Interviewer: What is the target?

Designer: A DUF3168 domain-containing protein, or possibly one domain of it, and the binder is a nanobody. A structure prediction model supplies every structure and outcome here, so nothing is measured.

Interviewer: Here are the sequences, numbered sequentially rather than by an antibody scheme.

Target: MIDILNKIYSVLKDDEKLMKILDVKNVKFNDYPDVKDITKPYVVLDDFDDPIPEVHYDGKRAAYSYIVQVDVFVKANADYNARLRRNEISQRISDLLWKELKAGQVSNLGNEYNKEFALYRSTRRYEAIFYEEEN

Starting nanobody: QVQLQESGGGLVQAGGSLRLSCAASGRTDGIRRMAWFRQTPGKEREFVAAIFLVSDIALYADSVKGRLTISRGNAKNTVSLQMNVLKPDDTAVYYCAANRDLRKSDYDYWGQGTQVTVSS

In silico complex, binder last:
């Protein structure tokens, strides 16, 4: 089985366009923020379930389905429209996952706005499929 | 719910070809995977091939690689199984299956099956 979160992280950090609007230090694995502490765009990559075996036979390797949730958080500020910036980051991540990993969006858990903290959030789930042991 | 209908089964001689089709109807939004399984009397149902409807990635059991091909059909929510170089061991009832649940490998919806018989 592969480390899907690190594979996604590498794809994101290598994208110049994304890194202009997202500090790579704010891309976290499973580490959801305290919403009061968010000041800059923040992304969580979450592999909340084990990889799902899709092909299984005696003594042979299988293909696995990896489901990853991606949350994008952007706080309202004076420098840019946070709702649109959240959409921009979320869309760029979606495009990169498709282009580089053939990971398609399989669920849209929606967009939300937390009025108390002026925080825009987007949550999407993606599915990637890999054969085990592709040298 | 989702209803699945297979078609295209029949009798064919060894070395021959057959094309199965499966159409999904009902609540088809959100179907993630469609697959073919097969079963011989007295044996457990066996995975043959699956296709992920978002990515079009296809997966195959080792026993059928290179001979059987799963693909999207012409109609929405339809998949096909092209079966080439058929062997007597391919004789079975072929079932179409579908899944909406992202978190499990099991399939929630099953067709009635279509018989494929390969004569030697």
């Amino acid at each position: 089985m592969i480390d899907i979160l690190n594979k996604i992280y590498s794809v994101l950090k290598d994208d110049e366009k994304l890194m202009k609007i997202l500090d790579v230090k704010n891309v976290k694995f499973n580490d959801y923020p305290d919403v009061k502490d968010i000041t800059k765009p923040y992304v969580v990559l979450d592999d909340f379930d084990d990889p799902i075996p899709e092909v299984h036979y005696d003594g042979k390797r299988a293909a696995y389905s990896y489901i990853v949730q991606v949350d994008v958080f952007v706080k309202a500020n004076a420098d840019y429209n946070a709702r649109l910036r959240r959409n921009e980051i979320s869309q760029r991540i979606s495009d990169l996952l498709w282009k580089e990993l053939k990971a398609g969006q399989v669920s849209n858990l929606g967009n939300e706005y937390n009025k108390e903290f002026a925080l825009y959030r987007s949550t999407r789930r993606y599915e990637a499929i890999f054969y085990e042991e592709e040298n | 719910q989702v209803q699945l209908q297979e078609s295209g089964g029949g009798l064919v001689q060894a070395g021959g070809s057959l094309r199965l089709s499966c159409a999904a109807s009902g609540r088809t939004d959100g179907i993630r995977r469609m697959a073919w399984f097969r079963q011989t009397p007295g044996k457990e149902r066996e995975f043959v091939a699956a296709i992920f409807l978002v990515s079009d990635i296809a997966l195959y059991a080792d026993s059928v690689k290179g001979r059987l091909t799963i693909s999207r059909g012409n109609a929405k929510n339809t998949v096909s199984l092209q079966m080439n170089v058929l062997k007597p061991d391919d004789t079975a009832v072929y079932y179409c299956a579908a899944n909406r649940d992202l978190r499990k490998s099991d399939y929630d919806y099953w067709g009635q099956g279509t018989q494929v018989t390969v004569s030697s």

Where is the site?

Designer: Mostly on the target's strands, where Val55, Val106, Ile129 and Tyr131 offer hydrophobic surface among charged residues.

Interviewer: The first round is I57V. What happens?

Designer: The binder's Ile57, in CDR2, rests on target Ile129. The substitution is predicted to be neutral and is not kept. Valine preserves that contact, so the extra carbon seems dispensable.

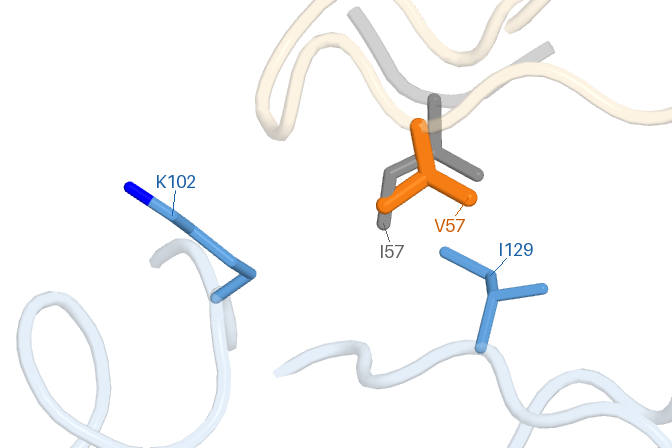
I57V near target Lys102 and Ile129, with the old side chain gray, the new one orange and target residues blue. Throughout, dashed lines are the polar contacts of just the one model drawn; the discussion ignores those that don't recur across predictions.

Interviewer: And S55I+L59Y?

Designer: In CDR2, Ser55 grazes target Trp98, Lys102 and Ile129, while Leu59 contacts target Glu54, Val55, Ala63, Ile129 and Tyr131. The pair is predicted to bind worse, with no reliable pose. Either larger side chain might crowd the interface.

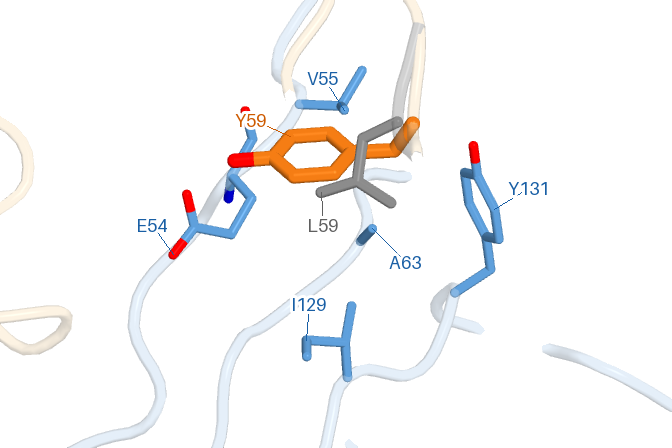
L59Y, overlaid on the earlier pose, with target Val55, Ala63 and Tyr131.

Interviewer: What about I57K+A58T+R103K+Y107F?

Designer: Ile57 touches target Ile129, and Ala58 brushes target Tyr131. In CDR3, Arg103 lies against target Phe48 and salt-bridges target Asp49, while Tyr107 has no steady partner. The set is predicted to stabilize the complex and becomes the running best.

Lys57 packs against target Ile129 and Tyr131 and hydrogen-bonds to the Ile129 backbone, while Thr58's backbone bonds to Tyr131. Lys103 keeps its packing without the salt bridge, and binder Arg32 gains one with target Glu54. The new hydrogen bonds may anchor CDR2, though no substitution is isolated.

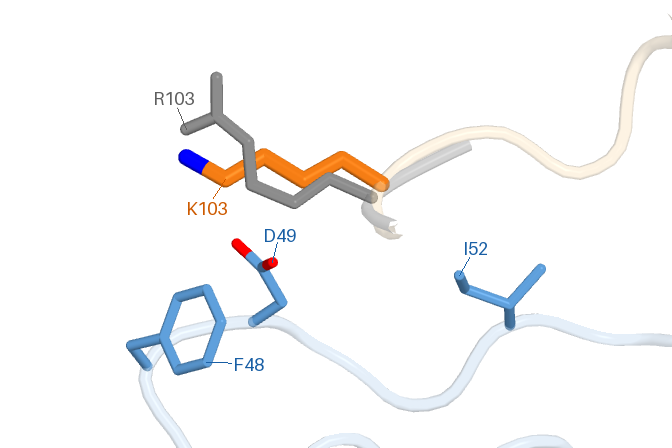
R103K with target Phe48, Asp49 and Ile52.

Interviewer: How does S55T+S105P fare?

Designer: Ser55 sits lightly by target Trp98, and CDR3's Ser105 skims target Ile52 and Pro53. The predicted effect is strongly negative, and no convincing pose emerges. Threonine's branch may fit poorly, or proline may distort CDR3.

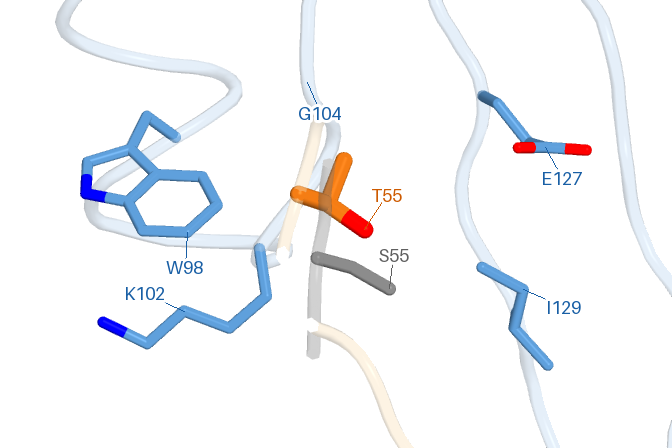
S55T with target Trp98, Lys102 and Ile129.

Interviewer: And F52H+K103W?

Designer: CDR2's Phe52 covers target Glu54 and Ile129, and Lys103 meets target Phe48 and Asp49. This variant is predicted to bind much more weakly, its placement uncertain. Histidine may be too polar for Ile129, or tryptophan too bulky beside Asp49.

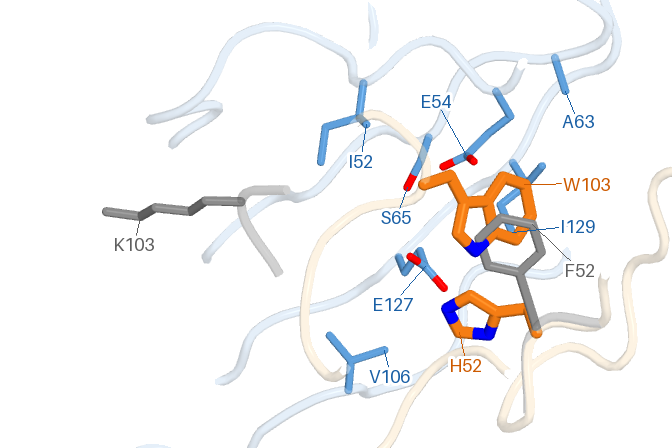
F52H+K103W, overlaid on the earlier pose, with target Ile52, Glu54 and Ile129.

Interviewer: What does R100Q+D101G do?

Designer: Neither CDR3 residue steadily touches the target. The pair is predicted to be advantageous and joins the running best. The new residues make no steady contact either, and binder Arg32 loses a hydrogen bond to target Ser65. The contacts don't explain the gain, though glycine might let the loop relax.

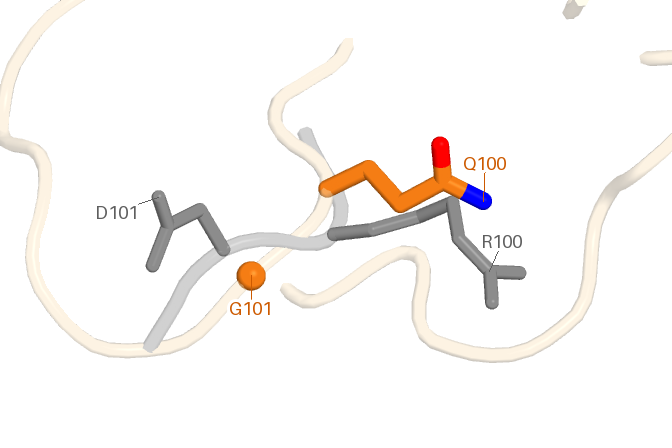
R100Q+D101G, with no target residue close enough to draw.

Interviewer: And N99L alone?

Designer: Asn99, in CDR3, also lacks a steady target partner. Leucine is predicted to bind better and is carried forward. It adds no lasting contact, so any benefit is probably indirect, perhaps through packing within the nanobody.

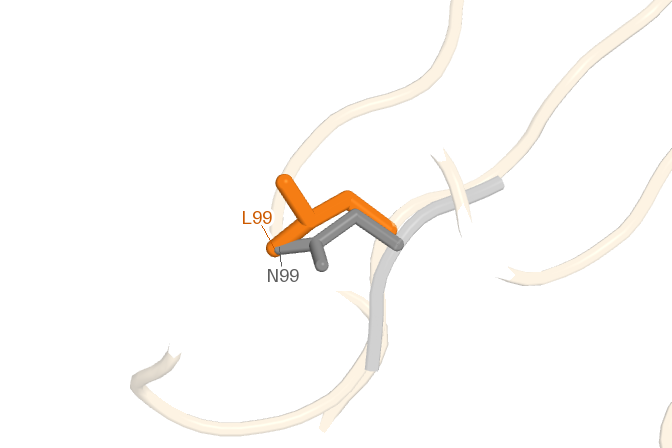
N99L, with no target residue near enough to show.

Interviewer: What comes of S55N+D108E?

Designer: Ser55 only grazes target Trp98, Lys102 and Ile129, and CDR3's Asp108 has no steady contact. The predicted effect is positive, giving a new running best. Asn55 packs against Trp98 and hydrogen-bonds to the Lys102 backbone, while binder Val54 gains target Glu127. Asparagine's amide plausibly reaches farther than serine's hydroxyl, although Glu108, without steady contact, could also contribute.

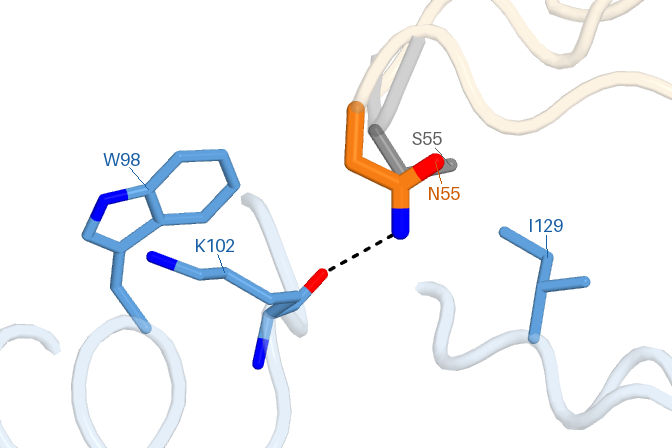
S55N with target Trp98, Lys102 and Ile129.

Interviewer: What about F52L+V54I+K57H+L102D?

Designer: Phe52 now covers target Val55 and Ile129, and Val54 meets target Gly104, Val106 and Glu127. Lys57 holds target Ile129 and Tyr131, while CDR3's Leu102 contacts target Ile67, Val106 and Arg125. The set is predicted to destabilize the complex severely, leaving no dependable pose. Burying aspartate against hydrophobic residues could be costly, but the other substitutions also disturb contacts.

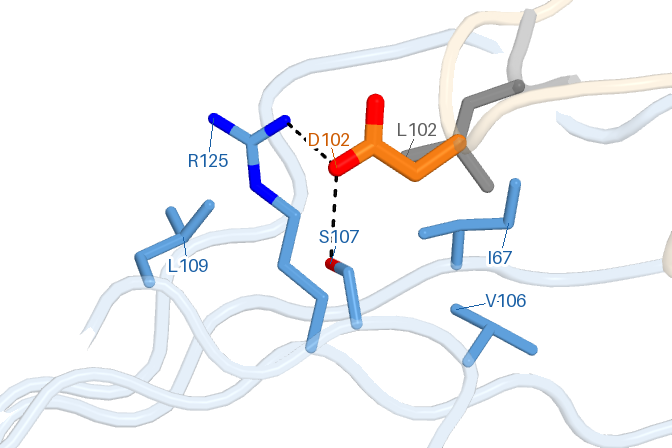
L102D with target Ile67, Val106 and Arg125.

Interviewer: And R32E+A50N+F52V+N55S?

Designer: CDR1's Arg32 now salt-bridges target Glu127. In CDR2, Ala50 touches target Tyr57, Phe52 covers target Val55 and Ile129, and Asn55 engages target Trp98 and Lys102. The variant is predicted to bind far worse and cannot be placed reliably. Glutamate could repel Glu127 and valine could leave a gap, but the causes are inseparable.

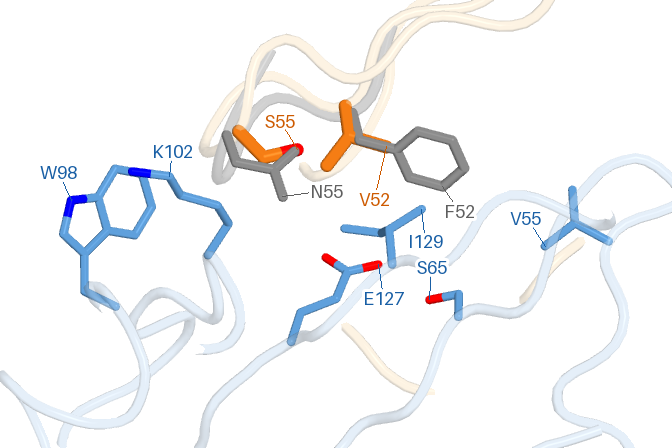
F52V and N55S, overlaid on the earlier pose, with target Val55, Trp98 and Ile129.

Interviewer: K57I+F107Y restores two starting residues. What follows?

Designer: Lys57 bonds to the backbone of target Ile129, and Phe107 by now packs against target Tyr57. Reverting them is predicted to be very damaging. Ile57 keeps the packing but cannot make that hydrogen bond, Tyr107 hardly reaches the target's Tyr57, and binder Leu102 loses target Arg125. This suggests that Lys57, Phe107 or both matter.

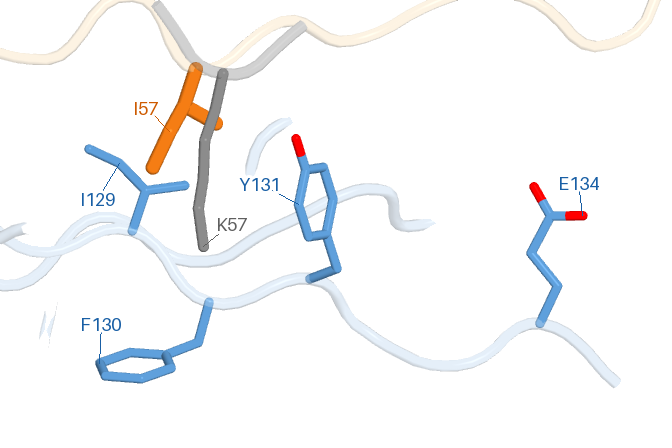
K57I with target Ile129, Phe130 and Tyr131.

Interviewer: How about R33Y+L59T?

Designer: CDR1's Arg33 now lies on target Val55 and hydrogen-bonds to target Tyr57. Leu59 nestles among target Tyr57, Ala62, Ala63 and Tyr131. A large negative effect is predicted, with no trustworthy pose. Threonine may underfill that hydrophobic patch, or tyrosine may fail to reproduce arginine's bond.

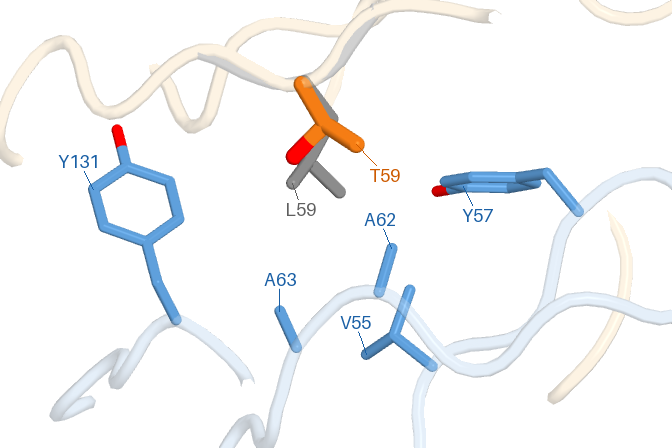
L59T, overlaid on the earlier pose, with target Tyr57, Ala63 and Tyr131.

Interviewer: And V54R?

Designer: Val54 sits against target Gly104, Val106 and Glu127. Arginine is predicted to bind far more weakly, and the pose becomes uncertain. Despite the nearby acid, this spot probably lacks room for a long, charged side chain.

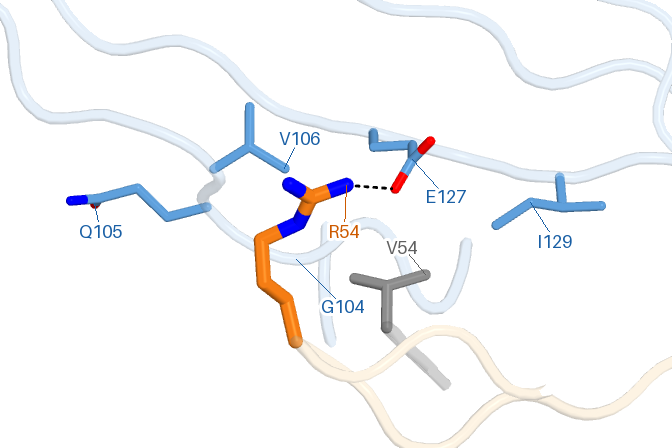
V54R with target Gly104, Val106 and Glu127.

Interviewer: What does K104S do?

Designer: Lys104, in CDR3, makes no steady target contact. Serine is predicted to be tolerated without clear gain, so the running best stands. It finds no steady partner either, which may explain the indifference, though binder Arg32 picks up target Ile67.

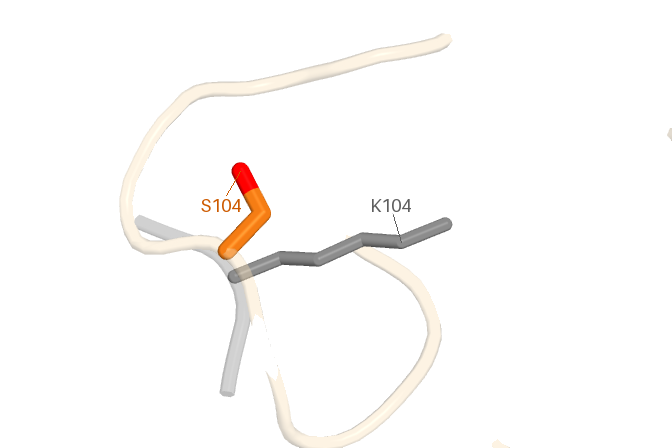
K104S, with no target residue within drawing range.

Interviewer: And V54T+N55F?

Designer: Val54 contacts target Gly104, Val106 and Glu127, while Asn55 touches target Trp98 and bonds to the target's Lys102 backbone. The pair is predicted to destabilize the complex greatly, yielding no credible pose. Threonine brings polarity beside Val106, and phenylalanine cannot make the amide's hydrogen bond, so either could be responsible.

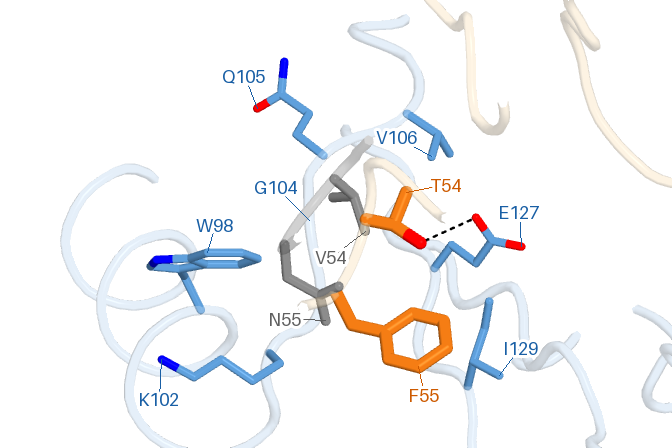
V54T+N55F with target Trp98, Lys102 and Val106.

Interviewer: What about R32Y+L102Q?

Designer: Arg32 pairs with target Glu127, and Leu102 packs against target Ile67, Val106 and Arg125. The variant is predicted to bind much worse, with its placement unresolved. Losing the positive charge, making a hydrophobic contact polar, or both may account for it.

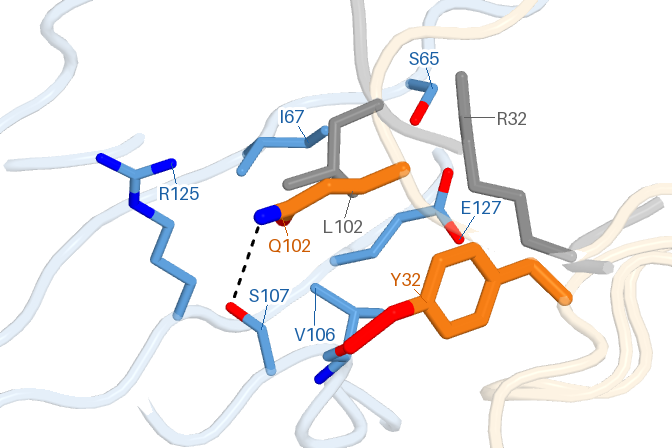
R32Y+L102Q with target Ile67, Val106 and Glu127.

Interviewer: Which design is best overall?

Designer: The one from round eight, carrying S55N+I57K+A58T+N99L+R100Q+D101G+R103K+Y107F+D108E. It is predicted to bind far more tightly than the start, with a confidently modelled interface.

Final nanobody: QVQLQESGGGLVQAGGSLRLSCAASGRTDGIRRMAWFRQTPGKEREFVAAIFLVNDKTLYADSVKGRLTISRGNAKNTVSLQMNVLKPDDTAVYYCAALQGLKKSDFEYWGQGTQVTVSS

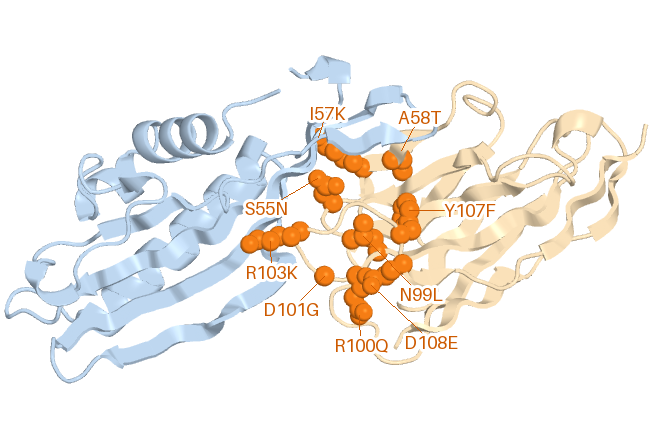
The final complex, with the target pale blue, the binder pale orange and side chains differing from the start as orange spheres.

Interviewer: So what does this target want from a binder?

Designer: The predictions favor hydrophobic coverage of its strands: binder Phe52 on target Val55 and Ile129, compact Val54 and Leu102 around target Val106, and Leu59 and Phe107 against target Tyr57, which framework Phe47 also contacts.

They favor well-placed polar partners too. Binder Asn55 and Lys57 bond to the target backbone, Thr58's backbone to target Tyr131, and Arg33 to target Tyr57. Binder Arg32 pairs with target Glu127, and Asp62 with target Lys60. Away from the interface, leucine is favored at binder position 99.

They argue against arginine at binder position 54. More tentatively, since those substitutions come in groups, they disfavor polar residues at 102, replacing the ring at 52, resizing 59, hydrophobic bulk at 55 and losing the positive charge at 32.